Student: The target is a MarR family transcriptional regulator: MAQVKIKRVYEDASDEDGFRVLVDRLWPRGMSKERLHPDLWAKGLAPSNEARKEFAHKAENFQSFRARYLMELDQSDEASSLAAELLSHDVVTLLYAAKDPQVNHAVILRDWLLSQARAS

The starting design is a 78-residue minibinder: MLTKEEKIKILKKEIKRLMKILLKYREKLSPEKKKEFDKFFDSFLYGLRSAPMTEDEQIEYGELAIDFLKEYKKELEN

The predicted pose of the binder on its target:
Amino acid sequence: MAQVKIKRVYEDASDEDGFRVLVDRLWPRGMSKERLHPDLWAKGLAPSNEARKEFAHKAENFQSFRARYLMELDQSDEASSLAAELLSHDVVTLLYAAKDPQVNHAVILRDWLLSQARAS
Amino acid sequence: MLTKEEKIKILKKEIKRLMKILLKYREKLSPEKKKEFDKFFDSFLYGLRSAPMTEDEQIEYGELAIDFLKEYKKELEN
């Protein structure tokens, strides 16, 4: 059963990260390919521009953002295909740039991926 | 009503305009701040050029890129 972790892009890479997946739509500010070295840049798992703008990184918007983002993921054939690929690995680490470790889309995406593994 | 191709052209033109403005600011920066600018600029260019994109993806990425460049410009102005 796949273990799904999240890690901020600016933290050091570790052999324990397993399959490293960038889940932001933009490449992280100031990061070289060599330093980040993601195994996959899964832009199709990132929230839409509309969802991101509604969220505006404000905690009071997080529940509505979560609902919107989960609906986007559930309706996306690309997200379903990416989920199947990620869950084929023993360990997956979702890489994200946002500063708040609790109020970000990667937390939501991890929960969604785990729900996809149980539904299979 | 603009076609997707016309929207992409407009977005690319605006990105080029903002990059030119930022490169002018770079000339005034201390050597230390120029190194920070170059890390930003290199990573931005890598992201812009690294993935094949459908027209819809190019529009979505282009809008994000413009916002990203505008935010960095404000940082340089402060």

Where do they meet?

Tutor: Mainly along the target's loop from Arg25 to Met31, with neighbors including Lys33, Trp41, Lys43, Asn49, Arg52 and Lys53. The binder covers this positively charged, partly hydrophobic surface with helices 2 and 3. All structures and outcomes here are computed predictions, untested by experiment. Each trial edits the best binder so far, the incumbent.

Student: The binder's loop residue Ala51 grazes the target's Lys43. In your opinion, does A51G push affinity up or down?

Tutor: Down, by prediction, so the starting design stays. Gly51 has no lasting target contact. Losing the methyl group or making the loop more flexible may cost something in this design, though so faint a contact explains little.

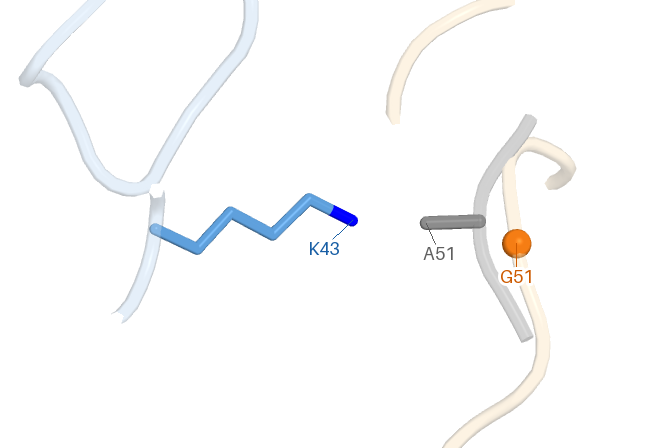
A51G is shown beside the target's Lys43, with the old side chain gray, the new one orange and the target's residues blue. Each close-up shows one of several predicted models, with close polar atoms joined by dashes; the discussion ignores those that don't recur across predictions.

Student: Ser43, on binder helix 2, rests against the target's Gly30 and hydrogen-bonds to its backbone. What does S43R do to affinity?

Tutor: It lowers predicted affinity sharply, and no reliable bound structure emerges. Arginine is probably too bulky for a position so near the target's backbone.

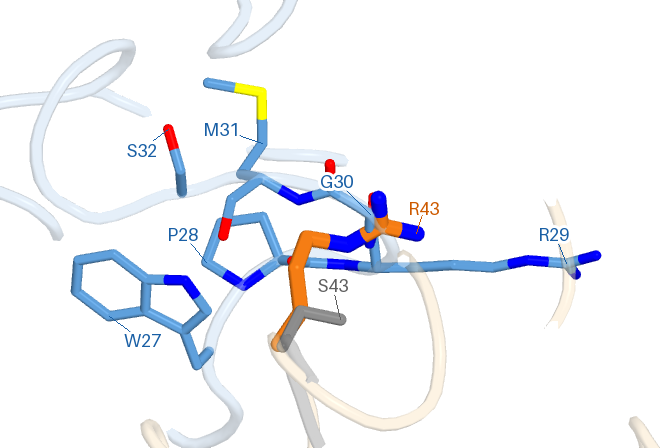
S43R is laid onto the earlier design's pose, beside target residues Trp27 through Ser32.

Student: Glu60, on binder helix 3, forms a salt bridge with the target's Arg25 and hydrogen bonds with its Asn49. Would you expect E60W to loosen the hold?

Tutor: Yes, the predicted hold is far looser, with no trustworthy placement of the binder. Tryptophan lacks the carboxylate, and its large ring plausibly disrupts the close fit against that asparagine.

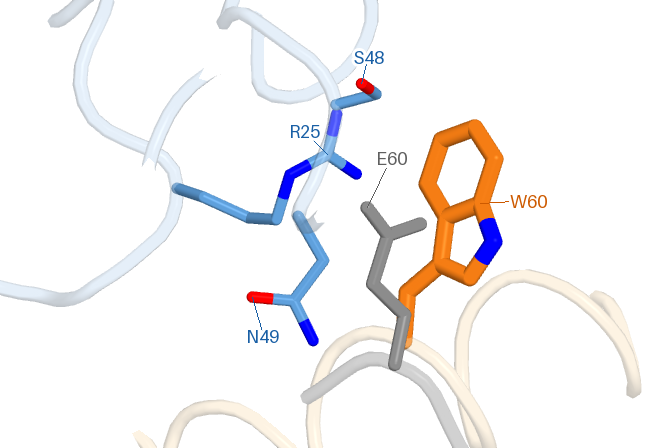
E60W is shown with the target's Arg25, Ser48 and Asn49.

Student: Phe68, also on binder helix 3, lies against the target's Leu26 and Arg29. Should I expect F68D to boost binding?

Tutor: Yes, a boost is predicted, and this becomes the incumbent. Asp68 still touches the leucine and forms a salt bridge with the arginine, suggesting that charge pairing is worth more here than an aromatic ring. The binder's Tyr61 also gains contact with the target's Trp41 and a hydrogen bond to the backbone of its Trp27.

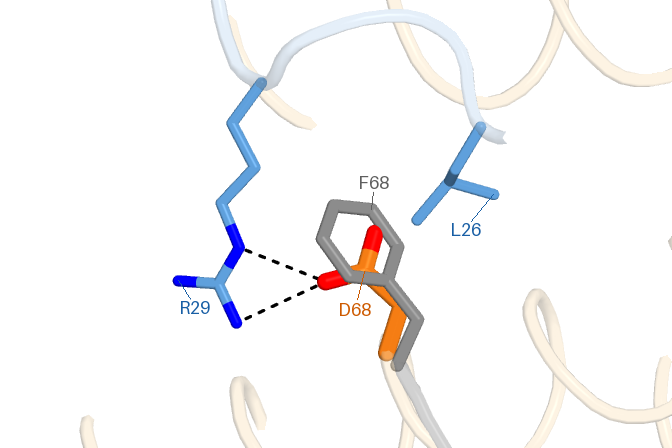
F68D is shown with the target's Leu26 and Arg29.

Student: One turn along, the binder's Tyr72 leans on the target's Arg29. Following Y72S, how does binding compare with the incumbent's?

Tutor: It is predicted to be worse. Ser72 hardly reaches the arginine, so the tyrosine ring likely offers a supporting surface that serine cannot.

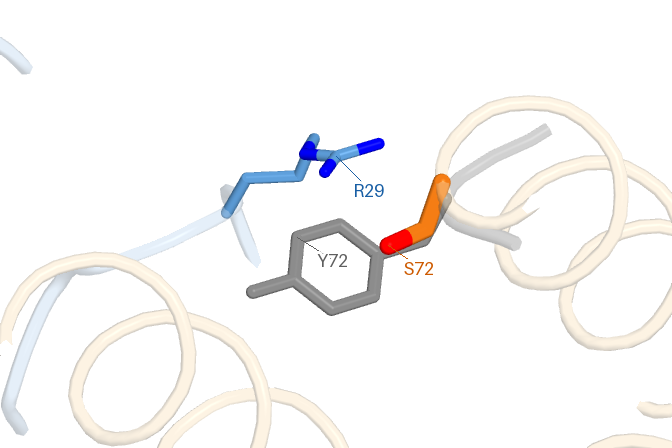
Y72S is shown with the target's Arg29.

Student: On binder helix 3, Glu63 brushes the target's Asn49, and Glu75 forms a salt bridge with the target's Arg29. Would you say E63N+E75W pushes affinity up or down?

Tutor: Down, in the model. Neither new residue keeps a stable contact. The binder's Glu60 also loses packing and a backbone hydrogen bond with the asparagine, and its Tyr72 comes off the arginine. The missing salt bridge is a plausible cause, but either edit could contribute.

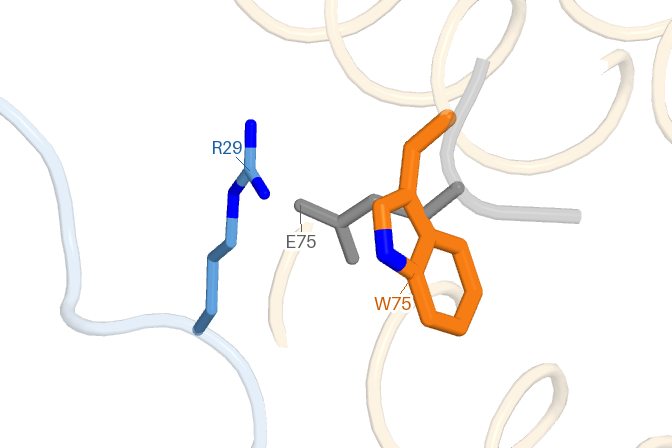
E75W is shown with the target's Arg29.

Student: Tyr61, on binder helix 3, touches the target's Arg25, Leu26 and Trp41 and hydrogen-bonds to its Trp27 backbone. What does Y61I do to affinity?

Tutor: It greatly lowers computed affinity. Of those partners, Ile61 keeps only Arg25. The binder's Ser50 picks up the target's Trp41, but its Tyr72 loses the target's Arg29. A short, branched side chain apparently cannot span this patch, and it has no hydroxyl to offer the backbone.

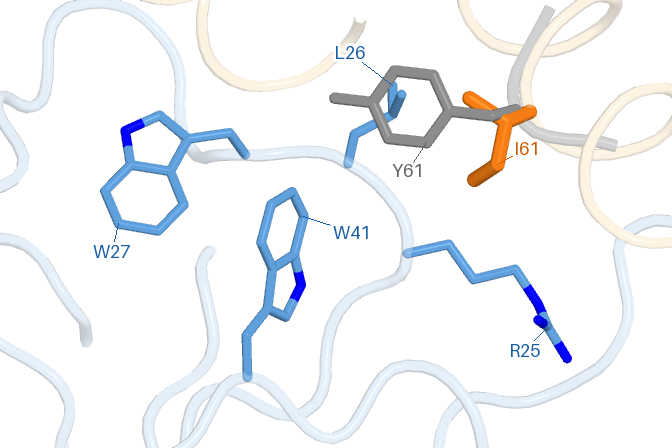
Y61I is shown with the target's Arg25, Leu26, Trp27 and Trp41.

Student: Met19, on binder helix 1, has no persistent contact with the target. Would you expect M19V to loosen the hold?

Tutor: No, the predicted hold is about the same, and the incumbent stays. Val19 makes no lasting contact either, which probably explains the indifference.

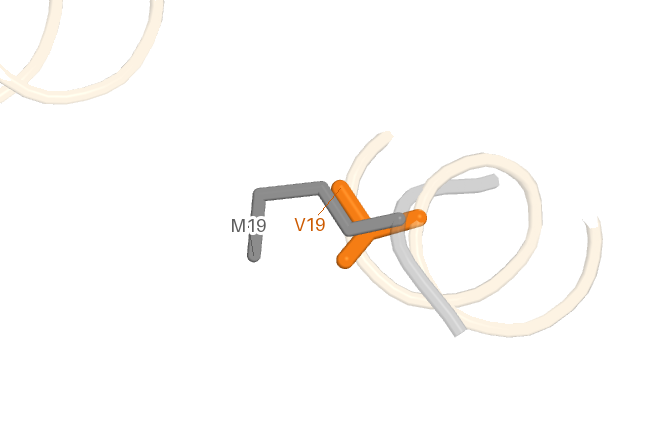
M19V is shown with no target residue close enough to draw.

Student: Gly47, on binder helix 2, lightly touches the target's Trp27 and Trp41, while Ala51 in the binder's loop grazes the target's Lys43. Should I expect G47S+A51F to boost binding?

Tutor: No, expect a steep decline, with no dependable bound arrangement. Both edits add bulk near the target, so crowding is a reasonable guess, though neither can be singled out.

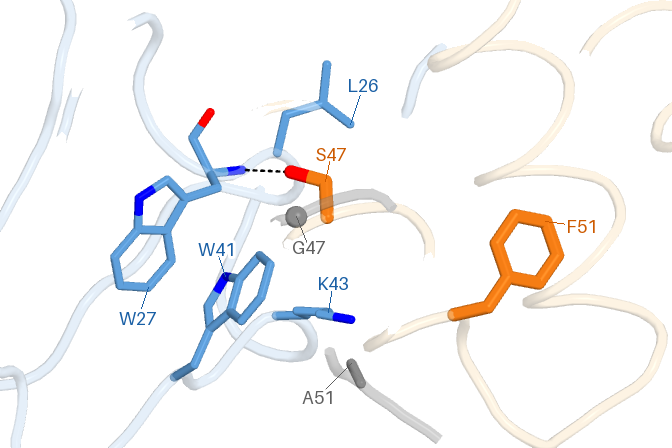
G47S+A51F is shown with the target's Leu26, Trp27, Trp41 and Lys43.

Student: Lys39, on binder helix 2, just reaches the target's Gly30, as the binder's Glu63 does the target's Asn49. Following K39L+E63D, how does the binder compare with the incumbent?

Tutor: It is predicted to bind comparably, so neither edit is kept. Leu39 settles against the glycine, and Asp63 still only brushes the asparagine. The added packing brings no evident net gain.

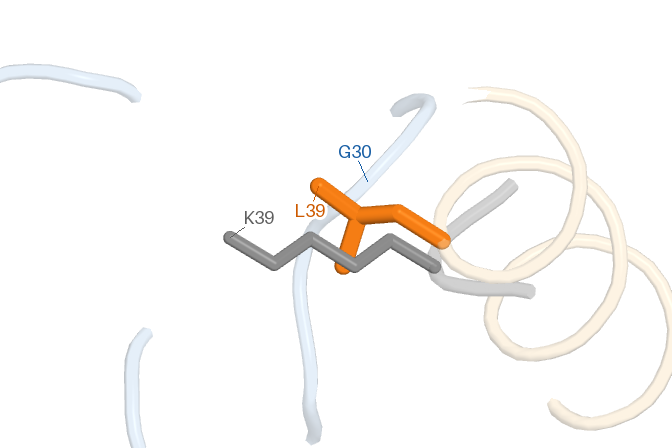
K39L is shown with the target's Gly30.

Student: Phe40, on binder helix 2, lies against the target's Arg29, and the binder's Tyr61 spans the target's Arg25, Leu26, Trp27 and Trp41. Which way do you think F40Q+Y61E pushes affinity?

Tutor: Down, according to the prediction. Gln40 keeps its arginine contact. Glu61 retains the target's Arg25 and forms a salt bridge with its Lys43, but gives up the other partners. The binder's Ser50 and Leu64 gain contacts with the target's Trp41 and Arg52, respectively. These gains seem insufficient to replace the aromatic rings, though the cost of each edit is unresolved.

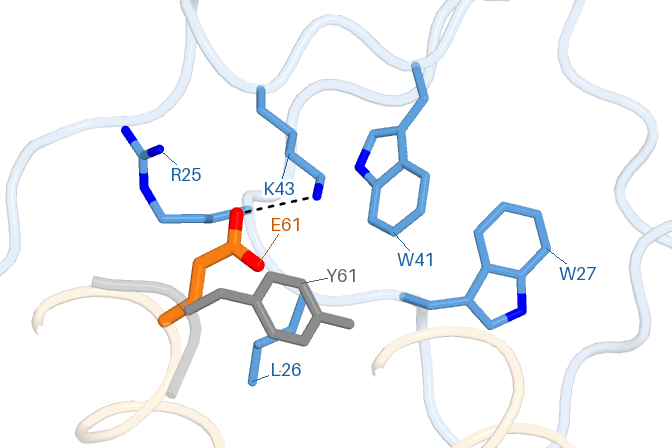
Y61E is shown with the target's Arg25, Leu26, Trp27, Trp41 and Lys43.

Student: The binder's Glu63 skims the target's Asn49, and its Glu75 pairs with the target's Arg29. Would you expect E63T+E75G to loosen the hold?

Tutor: Yes, the modelled hold loosens. Thr63 still skims the asparagine, but Gly75 loses the salt bridge, and the binder's Glu60 loses its backbone hydrogen bond to that asparagine. The missing charge may be responsible, although both new residues also suit a helix less well than glutamate.

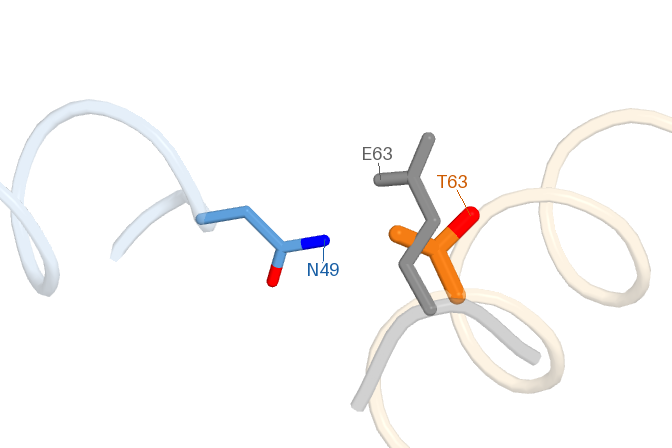
E63T is shown with the target's Asn49.

Student: Tyr46, on binder helix 2, sits against the target's Trp27 and Lys33, while the binder's Glu75 has that same salt bridge. Should I expect Y46V+E75Q to boost binding?

Tutor: No, a large decline is predicted, and the binder cannot be placed with confidence. Valine lacks the ring's reach and glutamine lacks the charge, so the pair may weaken separate parts of the interface at once.

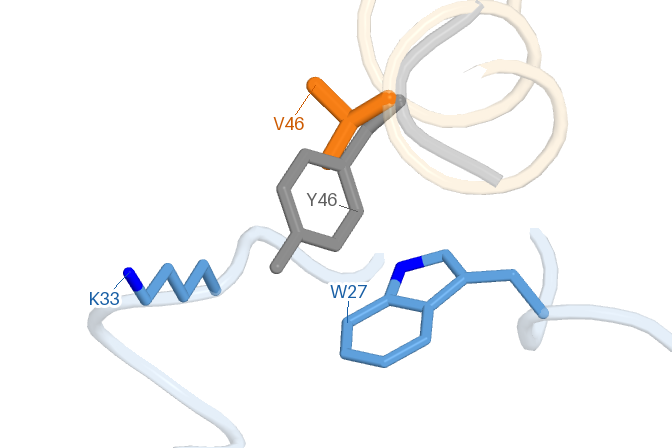
Y46V is laid onto the earlier design's pose, beside the target's Trp27 and Lys33.

Student: The binder's Ala51 still grazes the target's Lys43. Following A51G, now alongside F68D, how does binding compare with the incumbent's?

Tutor: Comparably, by prediction, so alanine stays. Gly51 again has no lasting contact, but the binder's Ser50 now meets the target's Trp41. That may offset the loss seen in the starting design: an edit's effect can depend on the surrounding sequence.

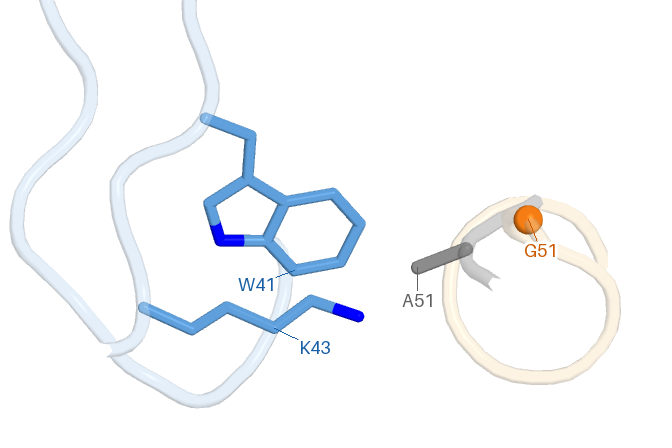
A51G is shown with the target's Trp41 and Lys43.

Student: Neither Met1, at the binder's tip, nor Lys74, on its helix 3, stays in touch with the target. What is your view: does M1G+K74E push affinity up or down?

Tutor: Up, in the model, and both edits join F68D in the incumbent. Neither new residue engages the target steadily, so contacts do not explain it. A more negative binder might suit this positive site, but that is conjecture, and the edits are not tried separately.

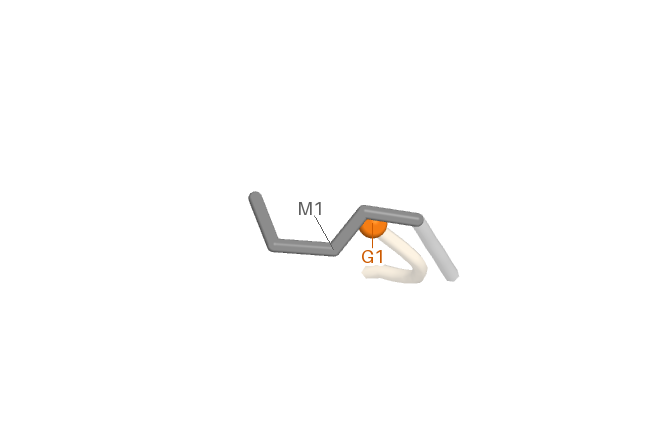
M1G is shown with no target residue near enough to draw.

Student: The binder's loop residue Pro52 brushes the target's Lys43, and Glu71, on binder helix 3, forms a salt bridge with the target's Arg29. What does P52W+E71D do to affinity?

Tutor: Nothing meaningful; predicted affinity holds steady and the incumbent stays. Trp52 finds no stable partner, and the shorter Asp71 scarcely reaches the arginine. Perhaps the neighboring acids make this bridge dispensable.

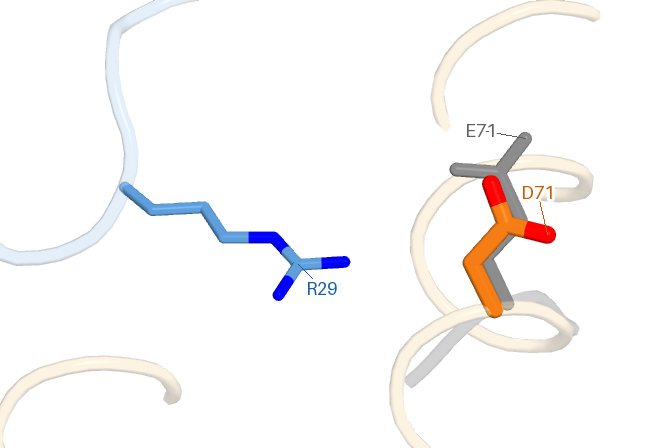
E71D is shown with the target's Arg29.

Student: The binder's Glu75 also pairs with the target's Arg29. Would you expect E75K to loosen the hold?

Tutor: Yes, it is predicted to loosen drastically, leaving no reliable bound structure. Lysine likely turns attraction into repulsion. This lone edit supports the suspicion that losing Glu75 contributes to the setbacks in the earlier pairs.

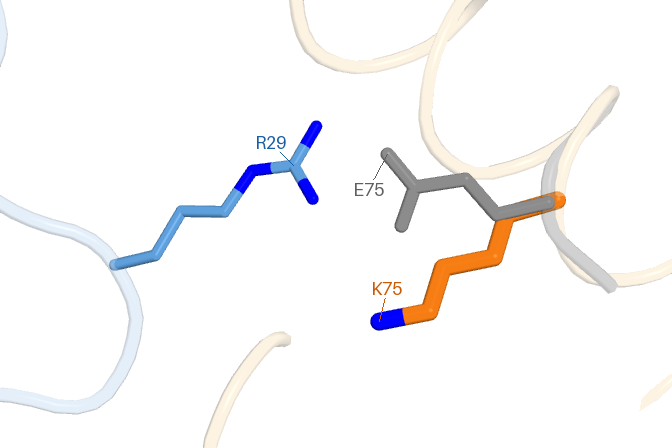
E75K is laid onto the earlier design's pose, beside the target's Arg29.

Student: The binder's Phe40 touches the target's Arg29, and Leu64, on binder helix 3, nestles among the target's Arg25, Leu26, Asn49 and Arg52. Should I expect F40Y+L64Y to boost binding?

Tutor: Yes, the prediction is a boost, and both edits enter the incumbent. Tyr40 keeps its contact, and Tyr64 keeps all but the asparagine. The binder's Tyr61 gains the target's Lys43, while its Ala51 loses packing with the target's Trp41 and its Glu60 loses the salt bridge to the target's Arg25. Tyrosine rings may suit these arginine-rich surroundings, but the contacts do not clearly explain the gain or say which edit supplies it.

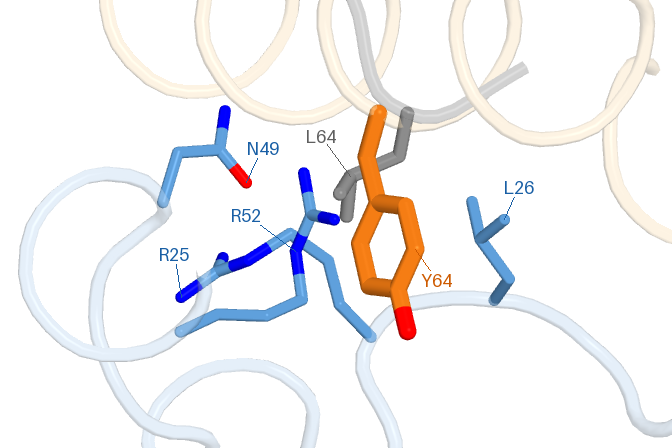
L64Y is shown with the target's Arg25, Leu26, Asn49 and Arg52.

Student: The binder's Ser43 hydrogen-bonds to the target's Gly30 backbone, and its Asp68 touches the target's Leu26 and pairs with Arg29 there. Following S43G+D68E, how does the binder compare with the incumbent?

Tutor: It is predicted to bind far worse, with no convincing placement. Glycine removes the hydroxyl and can destabilize a helix, while glutamate keeps the charge but may put it too far out. Either could be responsible.

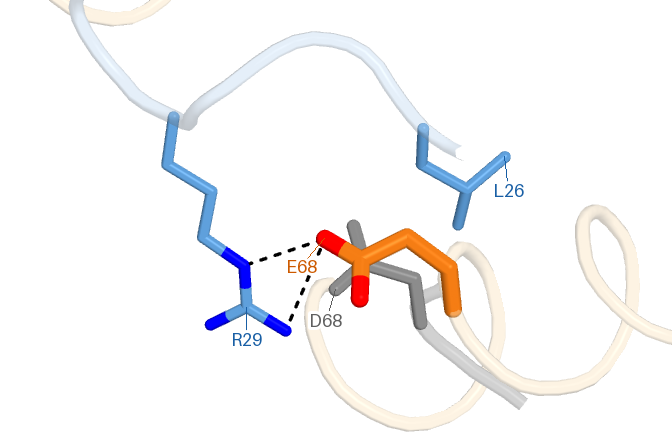
D68E is shown with the target's Leu26 and Arg29.

Student: Which design comes out best overall?

Tutor: The one carrying M1G+F40Y+L64Y+F68D+K74E, which has a confidently modelled interface and is predicted to bind far better than the start: GLTKEEKIKILKKEIKRLMKILLKYREKLSPEKKKEFDKYFDSFLYGLRSAPMTEDEQIEYGEYAIDDLKEYKEELEN

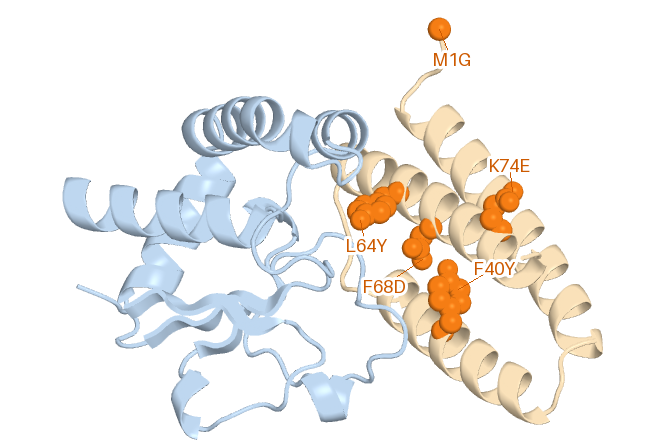
The final complex is shown with the target pale blue, the binder pale orange and side chains that differ from the start as orange spheres.

Student: So what does this target want from a binder?

Tutor: The predictions favor acids facing its basic residues. The binder's Asp68, Glu71 and Glu75 gather around the target's Arg29, with the clearest support for aspartate at 68 and glutamate at 75. The binder's Asp67 pairs with the target's Arg52 and Lys53, though no trial probes it. Binder position 60 favors glutamate over tryptophan, perhaps for its hydrogen bonds with the target's Asn49, since the best design lacks its salt bridge.

They also favor aromatic rings across the target's loop. The binder's Tyr61 covers the target's Arg25, Leu26, Trp41 and Lys43, and its Tyr72 does better than serine. Tyrosines at binder positions 40, 46 and 64 have support only from paired edits. Where the binder approaches the target's Gly30 backbone, the small, hydrogen-bonding Ser43 is preferred.

On the binder, the predictions argue against positive charge at 75, large side chains at 43 or 60, enlarging 47 and 51 together, and removing the ring at 61.